# Substitutions in a minibinder against PTS sugar transporter subunit IIA

The target was PTS sugar transporter subunit IIA from Anaerococcus.

Target sequence: MSIIDDIKNIFTKEDKIFYAPIEGQISDIKNCNDLIFSEQIVGPGALIIADEGKVYAPCDGKVTMVAHGNHAVVVSTKRGIKVLVHVGIGTVDLEGKYFKPLVSSGQEVKKGDALLEFDLDAIREAGYSLESPIVITNPTIKKINLVETENVEVGDELFSL

Starting binder sequence: FKIYKIIEELALEKVKEKLKERGKGDAPPETVAELGWDLKVFFILDYAKDVEKIKDVEEAKKIIKEKLAKLSDEVLENQ

A model of the two together, with the target as the first chain:
Amino acid sequence: MSIIDDIKNIFTKEDKIFYAPIEGQISDIKNCNDLIFSEQIVGPGALIIADEGKVYAPCDGKVTMVAHGNHAVVVSTKRGIKVLVHVGIGTVDLEGKYFKPLVSSGQEVKKGDALLEFDLDAIREAGYSLESPIVITNPTIKKINLVETENVEVGDELFSL
Amino acid sequence: FKIYKIIEELALEKVKEKLKERGKGDAPPETVAELGWDLKVFFILDYAKDVEKIKDVEEAKKIIKEKLAKLSDEVLENQ
């Protein structure tokens, strides 16, 4: 009984817990300077104000999209939960400048695998915000449970469903 | 936020059109909704800033439809 329940619980928790893909300071997504994110047009999530220039997978899954400008990636879990990691605000305007993708669409990844690099200092000097939305982008998922800590390192729990 | 609702509606229309073309017009409603949402998100990531500046709704719709047509092939082929 308890062993089978433990296995089911482990399986369920892996689909519900998502880990910080970027090191930095956590903020409420409602504070985002871009209404696409603050009004949850693409889904609920959190902000991380990035303080290191590398993005890691927030979960096991498959990369289902790399934005044409390499500033955003989507990882989908085996059960179809989609996590969008978006570096900075307005960074689409950089058209790939200062971004280096480390994965391609269709690539399988595990939590903690490197997804892309970015030149944090150059992006900041160019005048862009490093507020980085981390969003669950499934049409039926409306809420997440954000950790209460103020800062995260890569691999820390960020939020759960 | 009117423009984002238009994007959402047109993305859903495009998905329904493409599914019908592929003989999948009877796909479950939740599958249709998920694909429409994905198409909306992919559009937003690449093109939202291009259409936010456009004041004429019919001009914006034309551009949105053009870009969605291109993106929909990528989204449905990668399913």

All structures and binding effects described here were computed, not measured.

## Lysine 40 to tyrosine and phenylalanine 42 to valine

The first candidate changed two residues in the binder's second helix: Lys40, which hydrogen-bonded to the backbone of target Ile41, and Phe42, which rested against target Met65. Together the substitutions left a weaker predicted binder.

Tyr40 kept the hydrogen bond, but Val42 made no lasting contact, and binder Leu45 also lost Met65. Reduced cover of that methionine was a plausible cause, although neither substitution was tested alone.

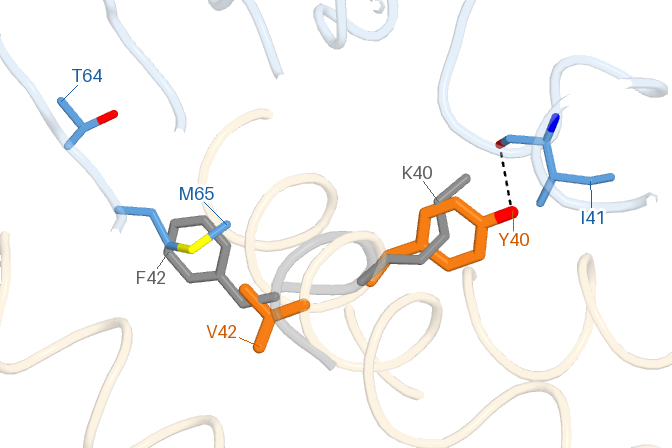
Lysine 40 to tyrosine and phenylalanine 42 to valine (old side chains gray, new orange), with target Ile41, Thr64 and Met65 in blue. Dashes in these pictures mark polar contacts in a single prediction; only those that persist from model to model count as bonds in the text.

## Leucine 45 to phenylalanine

Binder Leu45, in the second helix, lay against target Met65 and Leu84. In the modelled complex, the phenylalanine candidate bound far less favorably than the parent sequence, which was still the starting design.

Phe45 reached the same partners, but its neighbors Ile44 and Asp46 lost their packing against target Val42 and His68, respectively. The ring was probably too bulky to let the helix settle.

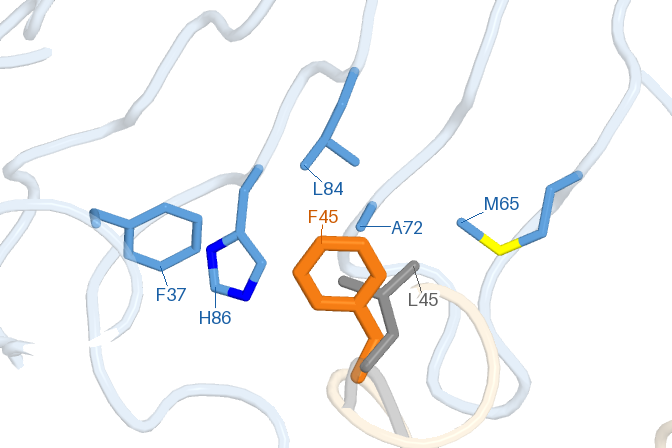
Leucine 45 to phenylalanine, among target Phe37, Met65, Ala72, Leu84 and His86.

## Glutamate 34 to proline and leucine 45 to tyrosine

In the binder's second helix, Glu34 grazed target Lys82, Asn138 and Pro139, while Leu45 sat against target Met65 and Leu84. With proline and tyrosine introduced, binding was predicted to weaken greatly.

This candidate could not be placed reliably on the target, so its contacts were unknown. Proline may have disturbed the helix, tyrosine may have crowded the interface, or both.

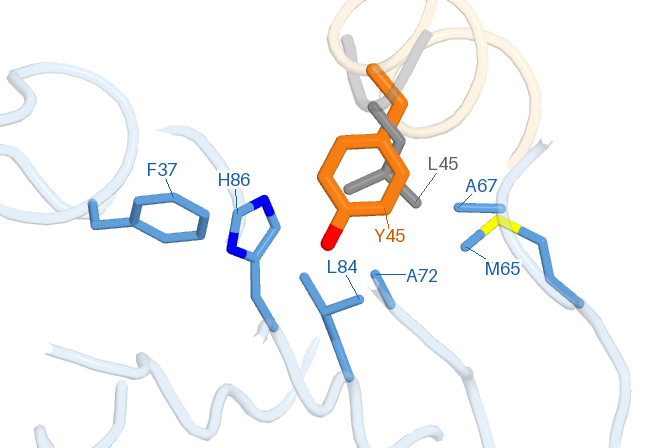
Leucine 45 to tyrosine, with target residues including Met65, Ala67, Ala72 and Leu84.

## Lysine 40 to isoleucine

This candidate replaced only binder Lys40, the hydrogen-bond donor to the backbone of target Ile41. The computed effect on binding was strongly unfavorable.

Ile40 had no stable partner. Binder Phe1 lost target Leu35 and Glu39, and binder Trp37 lost a hydrogen bond to target Thr137, though binder Lys49 gained a salt bridge to target Asp34. The shorter, branched side chain apparently could not reach Ile41, which may have loosened nearby contacts.

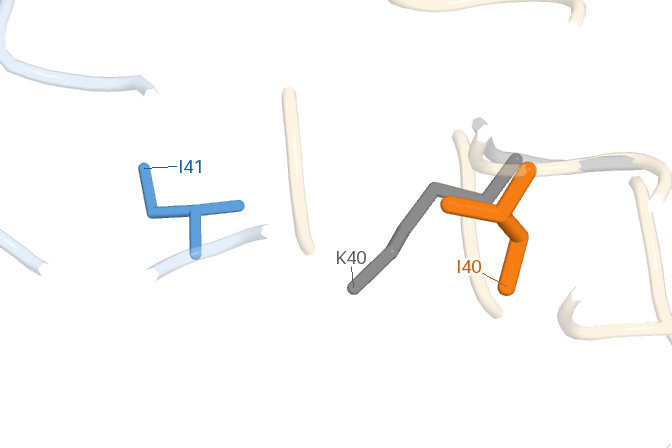
Lysine 40 to isoleucine, beside target Ile41.

## Phenylalanine 1 to asparagine

Phe1, in the loop at the binder's N-terminus, leaned on target Leu35 and Glu39. The predicted verdict on asparagine there was neutral, and the parent sequence stayed.

Asn1 only brushed Glu39, and binder Lys49 switched its salt bridge from target Asp93 to Asp34. The terminal ring's packing seemed to contribute little.

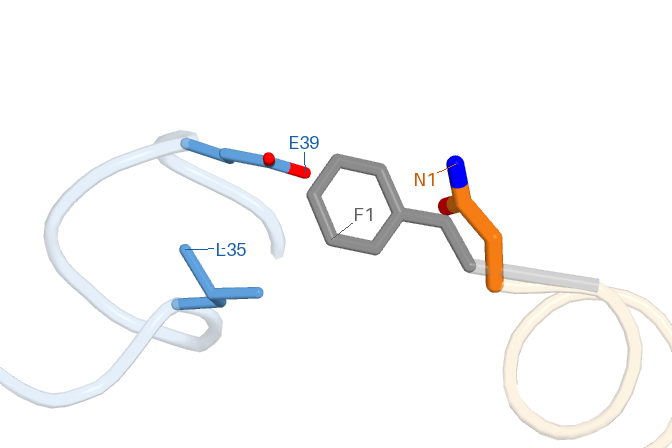
Phenylalanine 1 to asparagine, near target Leu35 and Glu39.

## Glutamate 74 to phenylalanine

Glu74, in the binder's third helix, made only marginal contact with target His68. Substituting phenylalanine left an about equally good predicted binder, which was not carried forward.

Phe74 skimmed target Thr64 and Ser105. Those small polar residues probably offered too little surface to bury an aromatic ring.

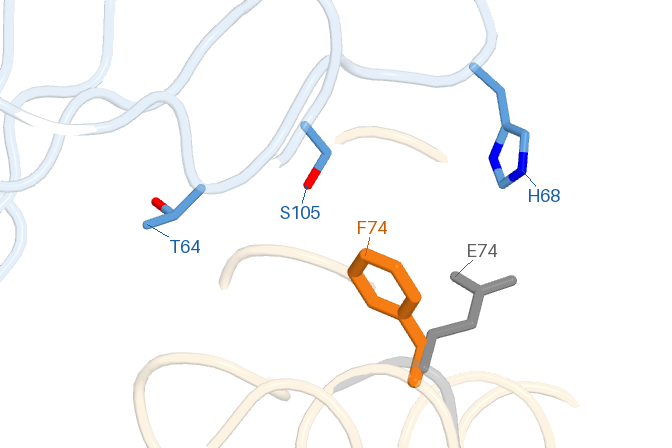
Glutamate 74 to phenylalanine, with target Thr64, His68 and Ser105.

## Leucine 45 to proline

Here proline replaced binder Leu45, the partner of target Met65 and Leu84. The candidate was modelled as binding far less favorably than the parent sequence.

The binder shifted, bringing Pro45 against target Phe37 and Val42. Some new contacts formed, but binder Trp37 lost Val42 and binder Phe1 lost its packing. Proline lacks the amide hydrogen that a helix needs, so it likely distorted the backbone as well as removing leucine's reach.

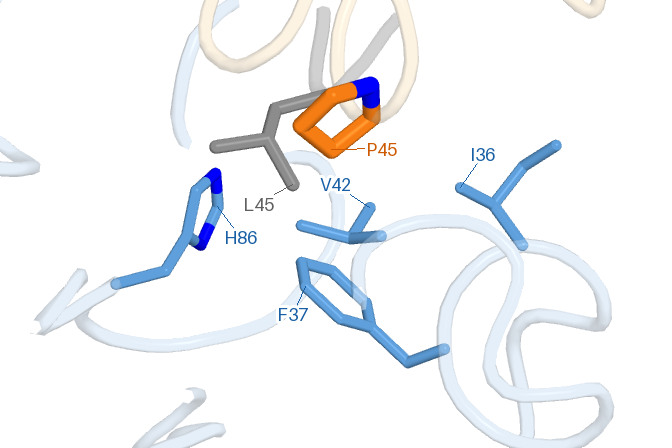
Leucine 45 to proline, with the old binder overlaid on the new pose beside target Ile36, Phe37, Val42 and His86.

## Tyrosine 4 to valine and lysine 40 to histidine

Tyr4, in the binder's first helix, covered target Ile36 and Ile41, and binder Lys40 bonded to the Ile41 backbone. When valine and histidine were introduced, predicted binding fell sharply.

Val4 retained only Ile41, His40 held no persistent contact, and binder Trp37 lost a hydrogen bond to target Thr137. Both substitutions reduced contact with the two isoleucines, so either could have been responsible.

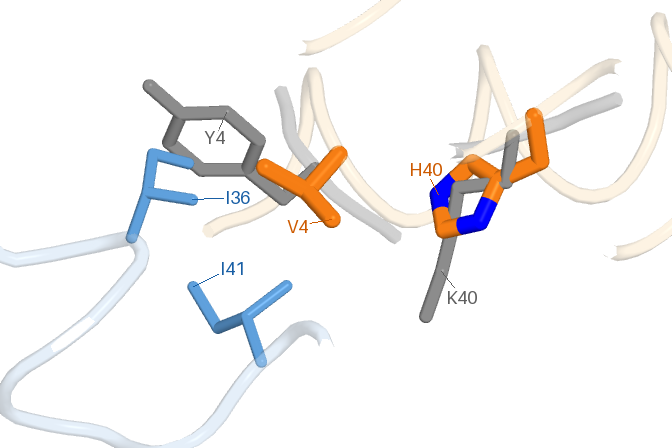
Tyrosine 4 to valine and lysine 40 to histidine, beside target Ile36 and Ile41.

## Tyrosine 4 to asparagine

Binder Tyr4, which spanned target Ile36 and Ile41, was next changed alone. The effect of asparagine on modelled binding was unfavorable.

Asn4 touched only Ile41, and binder Phe1 came away from target Leu35 and Glu39. A small side chain probably could not cover both hydrophobic residues as the ring had.

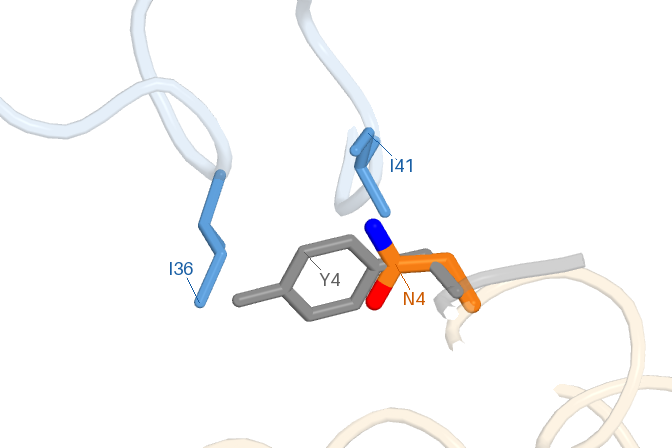
Tyrosine 4 to asparagine, with target Ile36 and Ile41.

## Alanine 48 to isoleucine

Ala48, in the binder's second helix, only just reached target Ile36. For isoleucine, the computed verdict was a gain, and this candidate became the parent sequence.

Ile48 still met Ile36 only lightly, so its own contacts did not explain the result. Binder Leu45 gained a backbone hydrogen bond to target His71, and binder Lys49 traded target Asp93 for Glu95, suggesting that the larger side chain subtly reseated the helix.

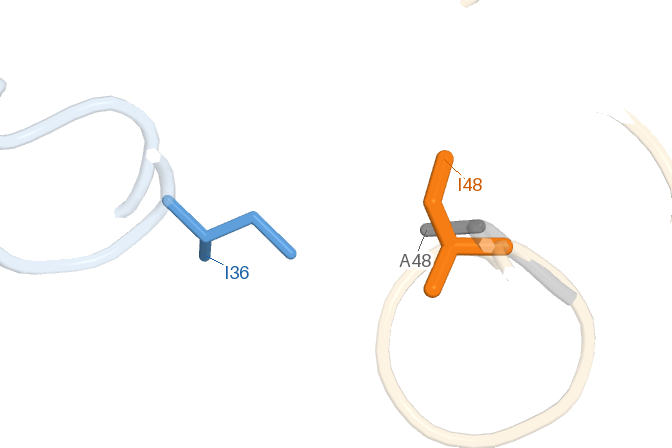
Alanine 48 to isoleucine, next to target Ile36.

## Tyrosine 47 to aspartate and isoleucine 48 to valine

Binder Tyr47 and Ile48, neighbors in the second helix, lightly touched target His68 and Ile36, respectively. Aspartate and valine left a far weaker predicted binder.

Asp47 found no steady partner, while Val48 still grazed Ile36. Binder Leu45 lost target His71 and Ala72, and binder Asp46 lost its bond to the His68 backbone. Both new residues are relatively poor helix formers and may have unsettled this stretch, but their effects were not separated.

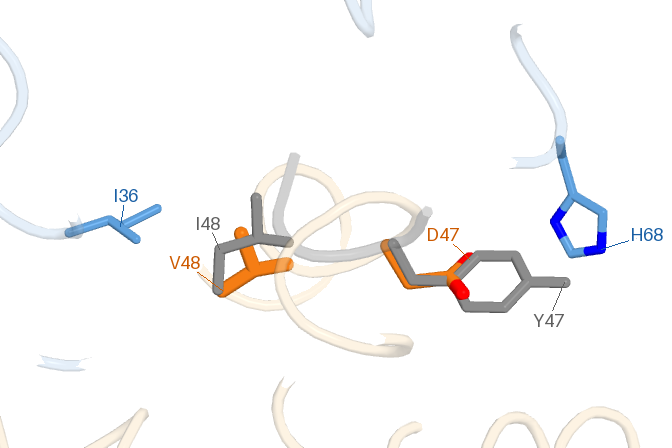
Tyrosine 47 to aspartate and isoleucine 48 to valine, with target Ile36 and His68.

## Lysine 49 to phenylalanine

In the parent sequence, second-helix Lys49 lay along target Val92 and formed a salt bridge with target Glu95. In the computed complex, the phenylalanine candidate bound about as favorably, and lysine was retained.

Phe49 rested against target Asp93 instead. The salt bridge had changed partners between candidates and was probably too exposed to add much.

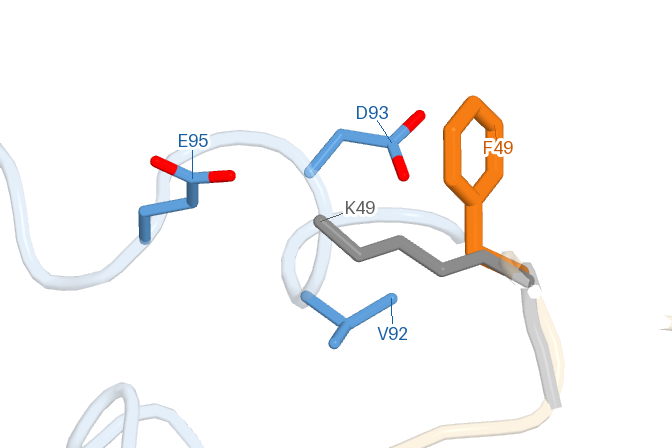
Lysine 49 to phenylalanine, near target Val92, Asp93 and Glu95.

## Phenylalanine 42 to tyrosine and aspartate 46 to tyrosine

Binder Phe42 contacted target Met65, while Asp46, a turn along the same helix, hydrogen-bonded to the backbone and side chain of target His68. With both tyrosines introduced, binding was predicted to be much weaker.

Tyr42 stayed on Met65. Tyr46 spread over target Met65, Ala67 and His68 and bonded to the Val66 backbone, while binder Leu45 lost target His71 and Ala72. Added bulk at either position may have displaced the leucine, and the lost His68 hydrogen bonds may also have mattered.

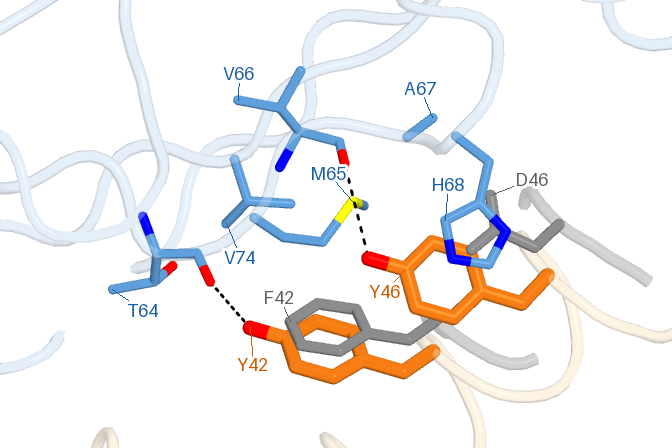
Phenylalanine 42 to tyrosine and aspartate 46 to tyrosine, with target Thr64 through His68 and Val74.

## Aspartate 46 to asparagine

This candidate put a neutral amide in place of binder Asp46, which packed against target His68 and bonded to its ring and backbone. The predicted effect on binding was favorable, and Asn46 joined Ile48 in the parent sequence.

Asn46 kept the packing and the backbone bond, while binder Glu74 took over the bond to the ring. Asparagine has nearly the shape of aspartate and probably cost less to remove from water.

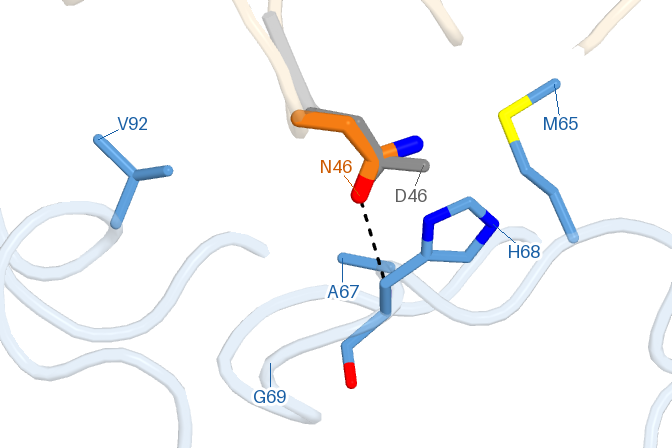
Aspartate 46 to asparagine, with target Met65, Ala67, His68, Gly69 and Val92.

## Lysine 40 to phenylalanine

Binder Lys40 still donated its hydrogen bond to the backbone of target Ile41. The modelled verdict on phenylalanine was neutral, so lysine stayed.

Phe40 packed against Ile41, and contact with target Val42 passed from binder Val41 to binder Ile44. Nonpolar packing apparently made up for the hydrogen bond, suggesting that reaching Ile41 mattered more than the type of contact.

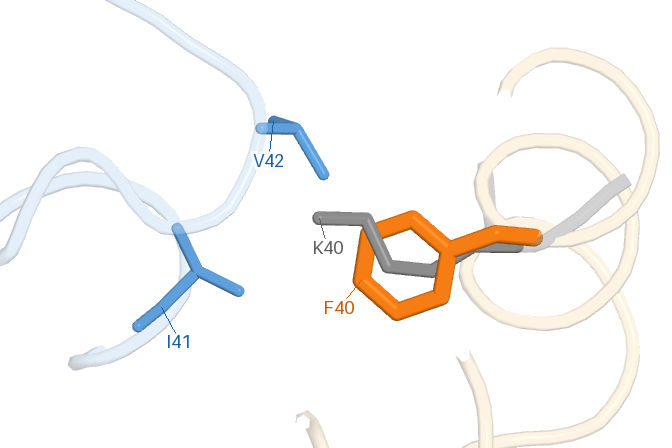
Lysine 40 to phenylalanine, beside target Ile41 and Val42.

## Glutamate 34 to glutamine and glutamine 79 to asparagine

Binder Glu34 now formed a salt bridge with target Lys82 and touched target Pro139, while Gln79, in the binder's C-terminal loop, had no regular partner. The two substitutions left a stronger predicted binder, and both entered the parent sequence.

Gln34 lay against target Lys82 and Asn138 and hydrogen-bonded to Asn138 and the Thr137 backbone. Asn79 bonded to Lys82 and to the backbone and side chain of target Thr64. Binder Trp37 moved its hydrogen bonding from Thr137 to the backbone of target Val42. Amides can both donate and accept hydrogen bonds, which likely suited these polar patches, but neither substitution could be credited alone.

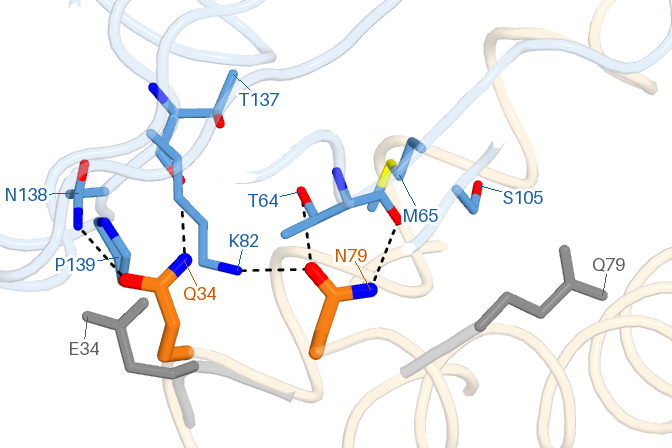
Glutamate 34 to glutamine and glutamine 79 to asparagine, with target residues including Thr64, Lys82, Thr137 and Asn138.

## Phenylalanine 1 to histidine

In this parent sequence, Phe1 rested only on target Glu39. The histidine candidate bound about as favorably in the modelled complex and was not adopted.

His1 kept that packing and added a hydrogen bond to Glu39. At a presumably exposed chain end, competition from water likely made the bond worth little.

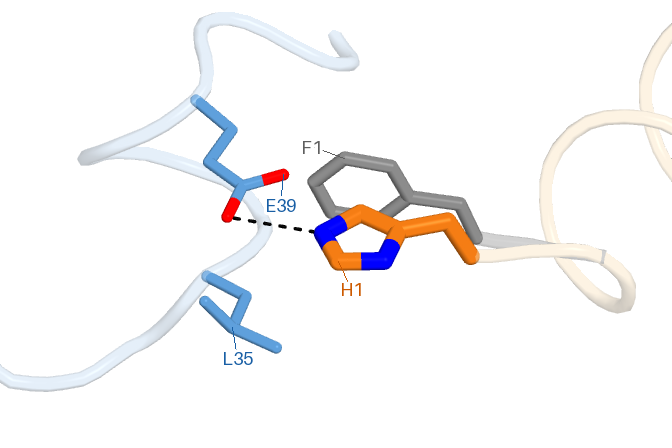
Phenylalanine 1 to histidine, near target Leu35 and Glu39.

## Glutamine 34 to methionine and isoleucine 48 to leucine

Binder Gln34 hydrogen-bonded to target Thr137 and Asn138, and binder Ile48 by now sat against target Ile36. Once methionine and leucine were introduced, predicted binding weakened.

Met34 contacted target Lys82 and Pro139 without hydrogen bonds, and binder Trp37 returned its hydrogen bonding from target Val42 to Thr137. Leu48 stayed on Ile36. Losing the glutamine's bonds was a plausible cause, though the altered shape at position 48 could also have contributed.

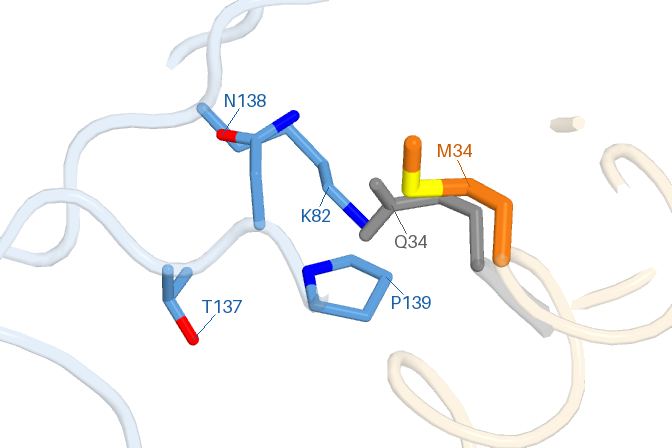
Glutamine 34 to methionine, with target Lys82, Thr137, Asn138 and Pro139.

## The final design and what the predictions favored

The best design overall carried glutamate 34 to glutamine, aspartate 46 to asparagine, alanine 48 to isoleucine and glutamine 79 to asparagine. It was predicted to bind far better than the starting design, through a confidently modelled interface.

Final binder sequence: FKIYKIIEELALEKVKEKLKERGKGDAPPETVAQLGWDLKVFFILNYIKDVEKIKDVEEAKKIIKEKLAKLSDEVLENN

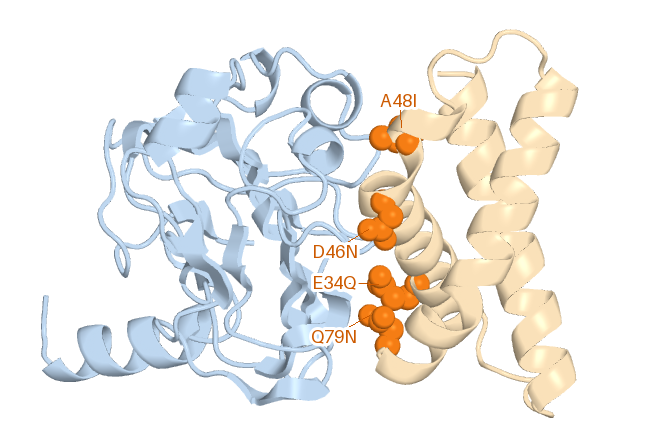
The whole final complex, with the target pale blue, the binder pale orange and the side chains that differ from the start as orange spheres.

The predictions favored a hydrophobic face on the binder's second helix. Position 45 called for leucine, which fitted against target Ala67, Ala72 and Leu84. Around it, binder Trp37 and Val41 covered target Val42, binder Phe42 met target Met65, and binder Ile44 and Ile48 met target Ile36. Position 4 did best with a tyrosine spanning target Ile36 and Ile41, and position 40 with a side chain that reached Ile41, such as lysine or phenylalanine.

At the polar rim, the predictions favored neutral amides: Asn46 beside target His68 and, tested only as a pair, Gln34 at target Thr137 and Asn138 with Asn79 at target Thr64 and Lys82. Binder Asp38 supplied a salt bridge to Lys82, while binder positions 1, 49 and 74 tolerated the substitutions tried.

The changes to avoid, by these predictions, were an aromatic ring or proline at binder position 45, a small residue at 4, and a residue at 40 that lost touch with the target. Paired tyrosines at 42 and 46, and aspartate at 47 together with valine at 48, were also strongly disfavored.